# Designing a nanobody against an Actinomadura DUF4352 protein

The starting design is a 114-residue nanobody (VHH) set against a DUF4352 domain-containing protein from Actinomadura, of which the sequence here may be just one domain.

Target: MTPPGQTSPGSSRPTPSPSLVENNGTLESPLSDFKASVLGVSWATTLTDPQNGTTKPKGRYLLVRLALRNITKHPTHPPAHLSLHTADASEYAPEWDQTFGQTVLVGRGKVNDLNPGARTTLVLVYDIPAGTKPKAVAELKL

Starting nanobody: QVQLQESGGGLVQAGGSLRLSCAASGSISSSDPMGWYRQAPGKQREFVAISISSNKYYAGSVKGRFTISRDNAKNTVYLQMNSLEPEDTAVYYCNVYKGSTRYWGQGTQVTVSA

A model of the two together, with the target as the first chain:
């Protein structure tokens, strides 16, 4: 059963200057370790997985499916905290239980270690008001 | 198999603080999500906080009051709970995801009196 009231701690992302210099990766994009693309966007009025059962959103579920490939030389983690940006300039955090459920528990991908060069799908789930127009997840236009 | 042992629960007055600990046995990496859920009597278990590597996520009702932290060398996750309210009264459960499997601890009671 999915807890209500989830929020994202990483809803804003500082963007470092694209300097050749001292931006030593201190304020990098959550996607900087990945080659990422949007596989699809869909809506749902309920979601089901083996551990949470069937859950309902406060608004409607938005599912954003990403393909990710680790482009670094070390294990990385798919960034399951990416903010959704909407046309009215609102930001929404992913719902952790449904993101984990729709990525891992139903067998679409993983959220733990992704070895160099490896690929996964990440299914980000948001609970947003009906009629809200999604615009982007992090820097990825939808 | 992973076994989880919670500690640190108890009775506290509103406005007070408690620190929960959860030690995991077995092989756990920093990328295995570890966190906290809670269940009040007659209610469904709800998400509180989770730590994945360097990322932290919180339920809206606890954001700014609770802090999750993790000591990967000890396979231990902590929940610092400040500014406690009576509505925080619940059994707090530690969990870890290893692969597709979710492991739960036995729970520790937190009671916040008015």
């Amino acid at each position: 059963m999915t807890p209500p009231g989830q929020t994202s701690p990483g809803s804003s992302r500082p963007t470092p200057s694209p300097s050749l210099v001292e931006n030593n990766g201190t304020l990098e994009s959550p996607l900087s370790d990945f080659k990422a693309s949007v596989l699809g966007v869909s809506w749902a009025t309920t979601l089901t997985d083996p551990q949470n059962g069937t859950t309902k959103p406060k608004g409607r579920y938005l599912l954003v499916r990403l393909a990710l490939r680790n482009i670094t030389k070390h294990p990385t983690h798919p960034p399951a905290h990416l903010s959704l940006h909407t046309a009215d300039a609102s930001e929404y955090a992913p719902e952790w239980d449904q993101t984990f459920g729709q990525t891992v528990l139903v067998g679409r991908g993983k959220v733990n270690d992704l070895n160099p060069g490896a690929r996964t799908t990440l299914v980000l789930v948001y609970d947003i008001p009906a009629g809200t127009k999604p615009k982007a997840v992090a820097e990825l236009k939808l | 198999q992973v076994q989880l042992q919670e500690s640190g629960g108890g009775l506290v007055q509103a406005g007070g603080s408690l620190r929960l600990s959860c030690a995991a046995s077995g092989s756990i990496s920093s990328s295995d999500p570890m966190g906290w859920y809670r269940q009040a009597p007659g209610k469904q278990r709800e998400f509180v906080a989770i730590s994945i590597s360097s990322n932290k996520y919180y339920a809206g009702s606890v954001k700014g009051r609770f802090t999750i932290s993790r000591d990967n060398a000890k396979n231990t996750v902590y929940l610092q709970m400040n500014s406690l309210e009576p509505e925080d009264t619940a059994v707090y459960y530690c969990n870890v995801y290893k692969g597709s499997t979710r492991y739960w601890g036995q729970g520790t009671q937190v009671t916040v009196s008015a």

Residues are numbered sequentially along each chain, with no antibody numbering scheme. All structures and binding changes here come from computation, with nothing measured at the bench.

The nanobody sits against a target helix and its neighboring loops. Its framework residue F47 and CDR2 residues I50 and I52 gather around the target's helical W96. Framework Y37 hydrogen-bonds to target D97, and CDR3 adds Y97 against target F100 and R102 between target D97 and Q51. Along the target's loops, CDR2 residues S53 and Y57 hydrogen-bond to H77 and H81 respectively, while S31 in CDR1 rests against N112 and D113.

## Candidate 1: Y97F

With Y97F in CDR3, computed binding goes down. The nanobody's tyrosine lies against target F100, and phenylalanine keeps that ring while dropping the hydroxyl. The variant cannot be placed reliably on the target, so its contacts are unknown. The hydroxyl may matter, although it has no hydrogen bond to the target in the starting design.

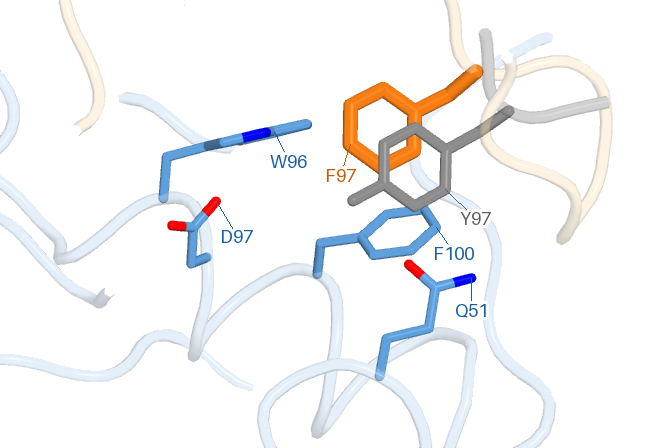
Y97F near target Q51, W96, D97 and F100, with the old side chain gray, the new one orange and target residues blue. The close-ups each come from a single predicted structure, whose polar contacts are dashed; the text follows the consensus of the predictions, so the two can differ.

## Candidate 2: D32G

D32G in CDR1 lowers computed binding. The aspartate only grazes target N112, and the glycine variant has no dependable docked position. So faint a contact hardly explains the drop, but glycine's extra backbone freedom could be unsettling the loop.

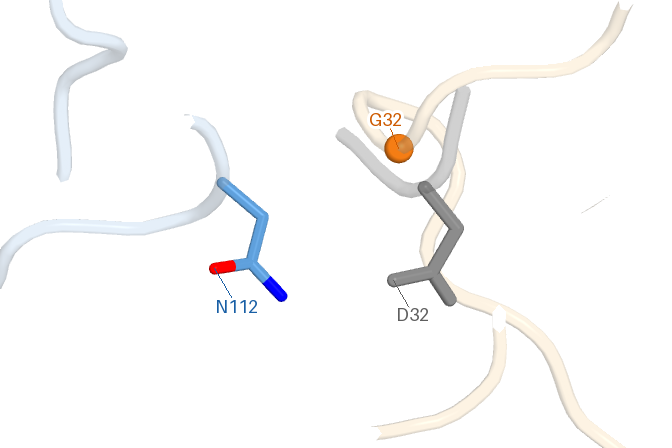
D32G beside target N112, with the variant laid onto the earlier design's pose.

## Candidate 3: R102K

Computed binding falls when CDR3 takes R102K. The arginine leans on target Q51 and forms a salt bridge with target D97, whereas the lysine variant's placement is uncertain. Both side chains are positive, so charge alone seems insufficient. Arginine's longer reach and flat guanidinium group may fit better between these partners.

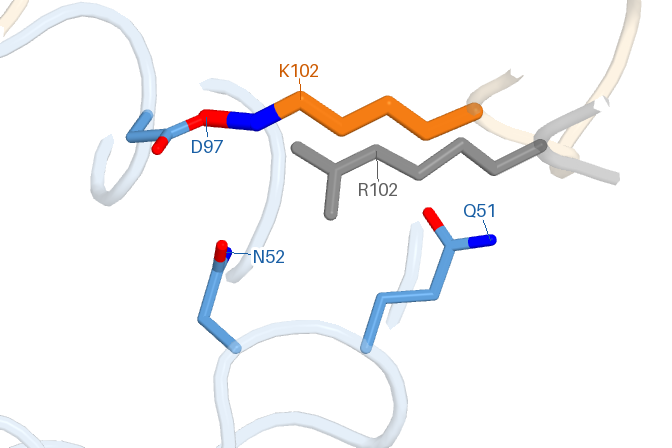
R102K with target Q51, N52 and D97.

## Candidate 4: P33K

P33K, in CDR1, sends computed binding down. The proline just brushes target W96, and with lysine the model settles on no clear arrangement. A long, charged chain may be awkward beside this aromatic surface, or the loop may miss proline's rigidity.

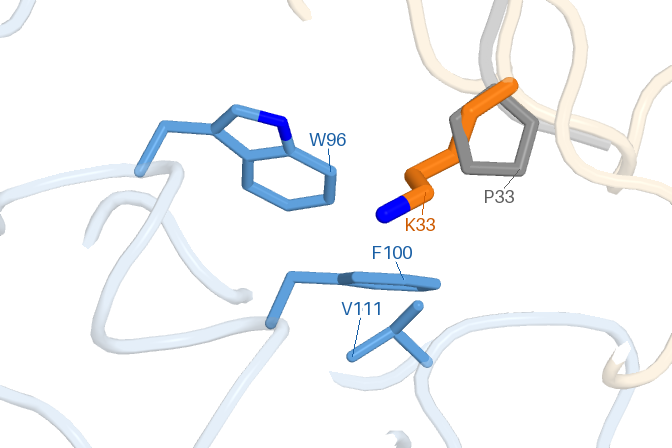
P33K near target W96, F100 and V111, with the variant laid onto the earlier design's pose.

## Candidate 5: P33S

The substitution P33S reduces computed binding. Once more, proline's light touch on target W96 gives way to a complex that cannot be modelled with confidence. Since small, neutral serine fares poorly as well as lysine, losing the proline ring is the likelier common cause.

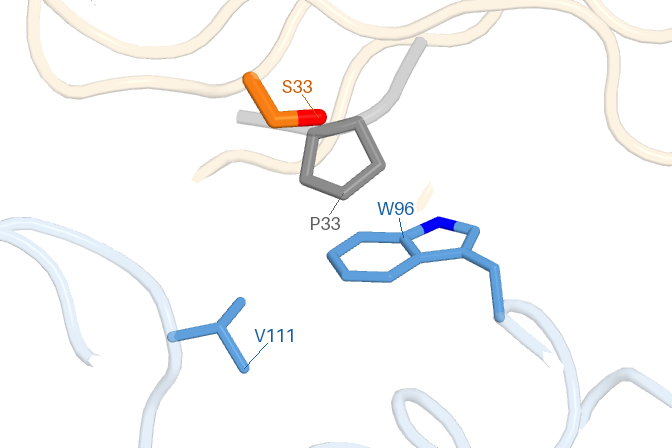
P33S alongside target W96 and V111.

## Candidate 6: S29T

S29T leaves computed binding about level. Neither serine nor threonine keeps a consistent hold on the target at this CDR1 position, so the added methyl has little to work with. The nanobody shifts and its Y57 meets target W96, without a net benefit. The starting design remains the running best.

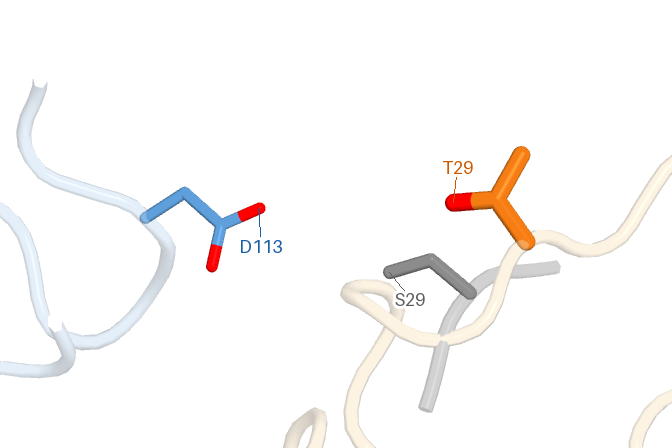
S29T shown with target D113.

## Candidate 7: S53G

Computed binding goes up with S53G in CDR2. The serine touches and hydrogen-bonds to target H77, which glycine only skims. The nanobody moves, however, bringing its I52 against target V111 and N112 and letting its N55 hydrogen-bond to the backbone of H77. Removing the side chain plausibly allows a better seating that outweighs the lost bond. This becomes the running best.

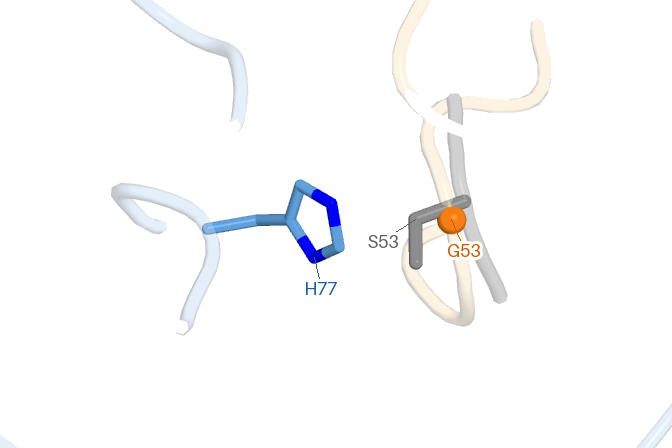
S53G next to target H77.

## Candidate 8: Y57L

Y57L in CDR2 raises computed binding sharply. The tyrosine contacts target A80, H81 and W96 and hydrogen-bonds to the A80 backbone. Leucine gives up A80, keeps H81 and W96, and reaches P94. A compact, branched hydrocarbon seems to suit the surface formed by these rings.

The pose adjusts too. The nanobody's Y97 now touches and hydrogen-bonds to target W96, and its N55 rests on H81, while the I52 and N55 contacts gained in the previous step disappear. The benefit may therefore come partly from repositioning. Y57L joins S53G in the running best.

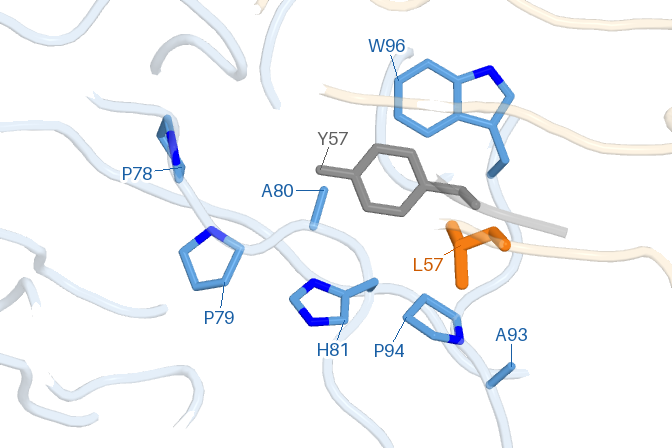
Y57L among target P78, P79, A80, H81, A93, P94 and W96.

## Candidate 9: Y97L and S100T

Together, the CDR3 substitutions Y97L and S100T cause a steep fall in computed binding. Beforehand, Y97 lies against target W96 and F100 and hydrogen-bonds to W96, while the backbone of S100 bonds to target Q51. Neither replacement holds a lasting contact, and the nanobody docks differently. Losing tyrosine's ring and hydroxyl is a reasonable suspect given Y97F, but the two substitutions cannot be separated here.

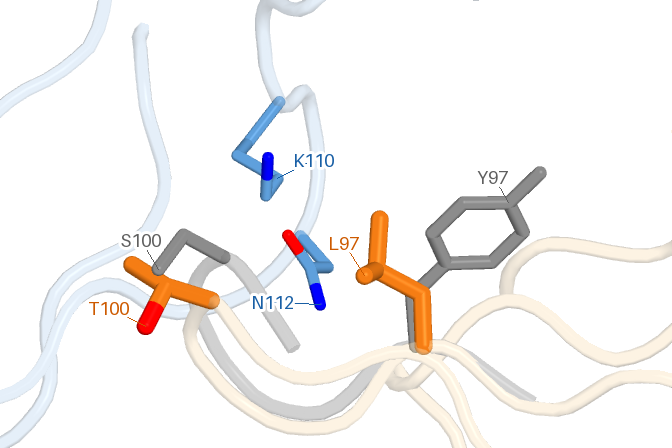
Y97L and S100T with target K110 and N112, the old binder laid onto the new pose.

## Candidate 10: I50L and N55H

Computed binding drops a long way with I50L and N55H, both in CDR2. Leucine still meets target W96, as isoleucine does. N55, which in the running best bonds to target H77 and touches H81, becomes a histidine that both bonds to and touches H81.

As the pose shifts, nanobody R102 gains a salt bridge to D97, but S31 loses its packing against N112, I52 leaves W96 and L57 leaves P94. Altered branching at 50 or added bulk at 55 could be disturbing the wider fit.

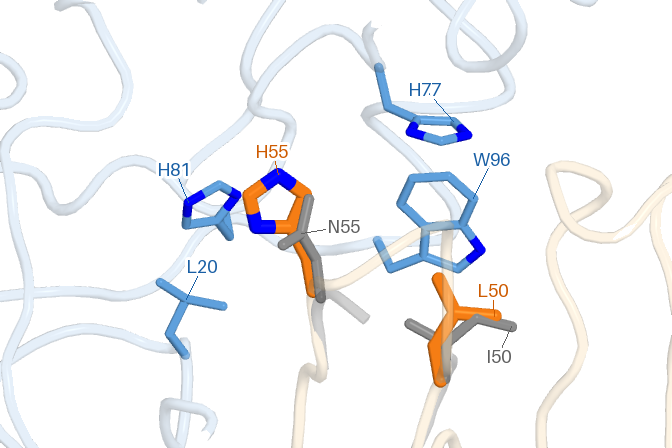
I50L and N55H with target L20, H77, H81 and W96.

## Candidate 11: S31G

S31G in CDR1 lifts computed binding. The serine contacts target H77 and N112 and hydrogen-bonds to D113, including its backbone. Glycine sits only lightly against H77, V111, N112 and D113, in a shifted pose. These contacts do not explain the gain, though less bulk or a freer backbone might ease the loop's fit. S31G is added to the running best.

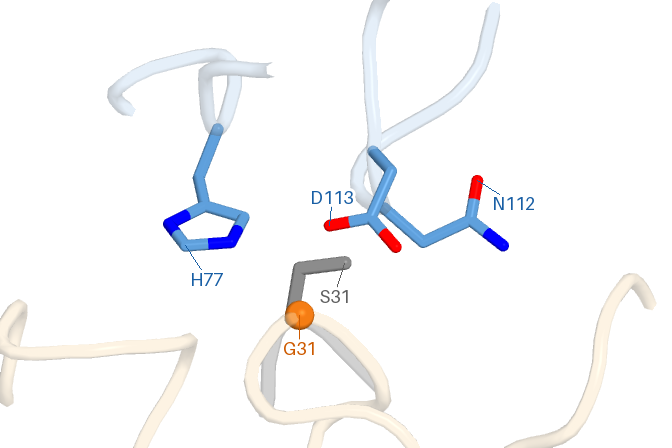
S31G near target H77, N112 and D113.

## Candidate 12: S29T and D32A

Pairing S29T with D32A in CDR1 moves computed binding up. By now S29 hydrogen-bonds to target D113, and threonine keeps that bond while adding close contact. D32 grazes target N112, and alanine grazes both N112 and D113. Nearby, the nanobody's G31 backbone gains a hydrogen bond to N112, and its P33 and I52 settle against that same residue.

Alanine removes a negative charge near the acidic D113 without making the backbone as loose as glycine would, which may help. S29T alone was neutral, but in an earlier design where it had no stable partner, so the credit stays with the pair. Both enter the running best.

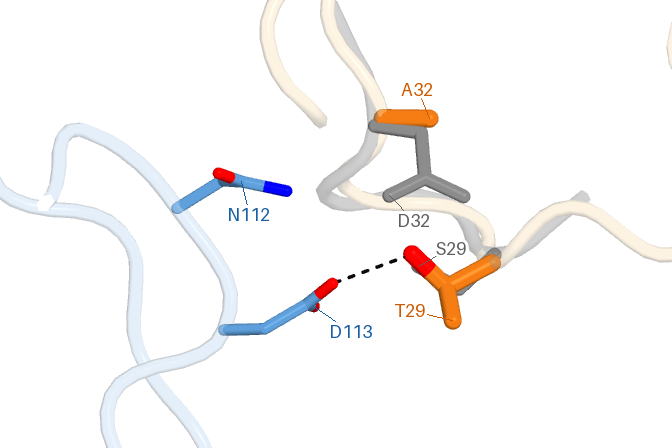
S29T and D32A beside target N112 and D113.

## Candidate 13: I52V

Computed binding is essentially unchanged by I52V in CDR2. Valine retains isoleucine's contacts with target H77, W96 and N112, suggesting that the extra carbon is dispensable. Nanobody R102 gains a salt bridge to D97 with no overall advantage, and the running best keeps I52.

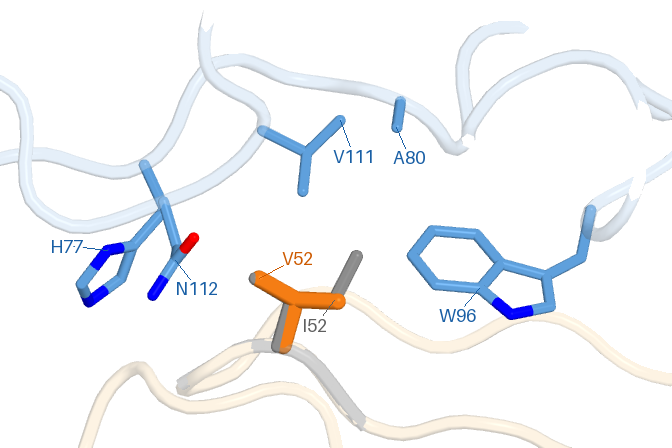
I52V among target H77, A80, W96, V111 and N112.

## Candidate 14: P33V

P33V in CDR1 takes computed binding down heavily. Valine touches target W96 and N112 just as proline does, but the nanobody shifts. Its T29 loses packing against D113, I52 leaves N112, and N55 loses its bond to the H77 backbone, while R102 picks up a bond to Q51. With charged, polar and hydrophobic replacements all faring worse, proline probably serves to hold the loop's shape.

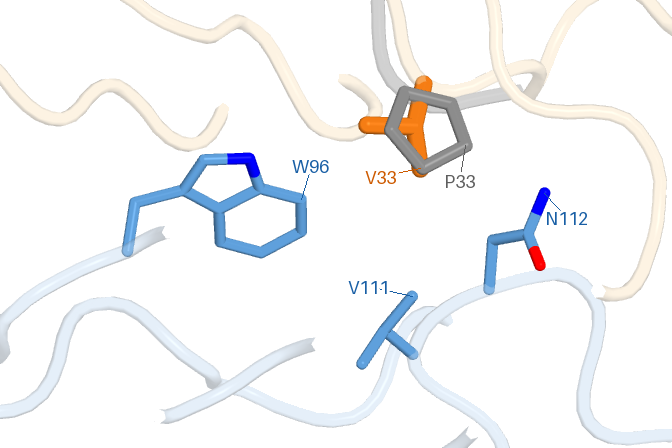
P33V near target W96, V111 and N112.

## Candidate 15: N55R

A large decline in computed binding follows N55R in CDR2. The asparagine bonds to the backbone of target H77 and rests against H81, while the arginine variant yields no trustworthy complex. A short amide can probably satisfy that backbone where a long, charged chain cannot. This also fits the result with histidine, though I50L accompanied that substitution.

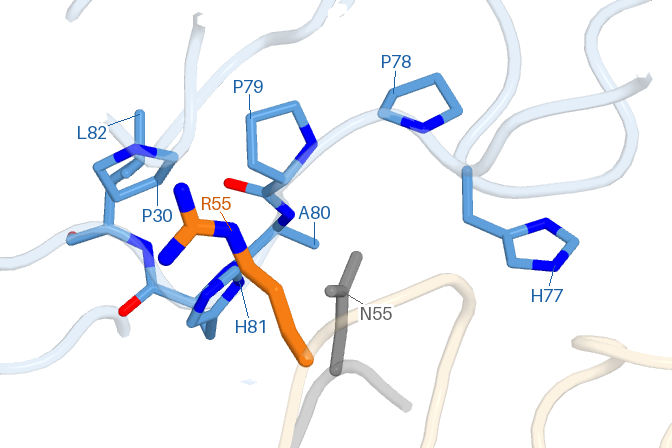
N55R near target P30 and H77 through L82, with the variant laid onto the earlier design's pose.

## The final design and what the target wants

The overall best is candidate 12, carrying S29T, S31G, D32A, S53G and Y57L. Its computed binding is far above that of the start, and its interface is predicted with confidence.

Final nanobody: QVQLQESGGGLVQAGGSLRLSCAASGSITSGAPMGWYRQAPGKQREFVAISIGSNKLYAGSVKGRFTISRDNAKNTVYLQMNSLEPEDTAVYYCNVYKGSTRYWGQGTQVTVSA

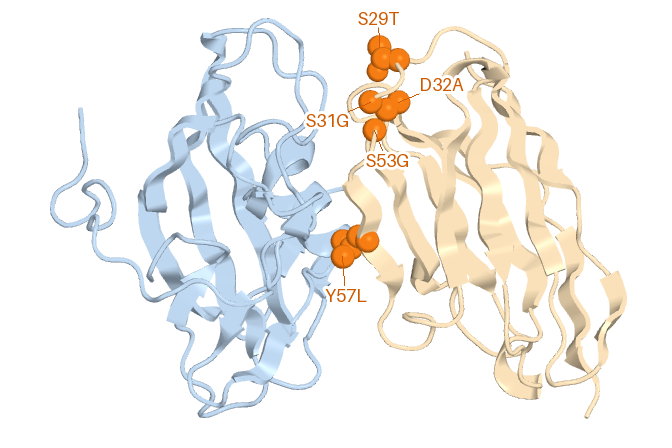
The whole final complex, with the target pale blue, the binder pale orange and side chains that differ from the start as orange spheres.

The predictions favor a largely hydrophobic cradle around target W96, built from nanobody P33, F47, I50, I52, L57 and Y97. Leucine is strongly preferred to tyrosine at 57, where it also covers target H81 and P94, and either isoleucine or valine serves at 52. Tyrosine is favored at 97, where it reaches target F100 and, in the final model, hydrogen-bonds to Q51.

Around that core, the models favor well-placed polar groups: nanobody T29 for target D113, the G31 backbone for N112, N55 for the H77 backbone and Y37 for D97, although Y37 and F47 were never varied. Arginine is preferred to lysine at 102, even though the final model shows it against Q51 without the D97 salt bridge. Where the nanobody approaches the target's loops, small residues do well, with glycine at 31 and 53 and alanine at 32 alongside T29.

The predictions argue against replacing P33 or Y97, putting glycine at 32, or enlarging the side chain at 55. They also discourage keeping a residue merely for its hydrogen bond, since S31, S53 and Y57 each have one and computed binding goes up when each is replaced.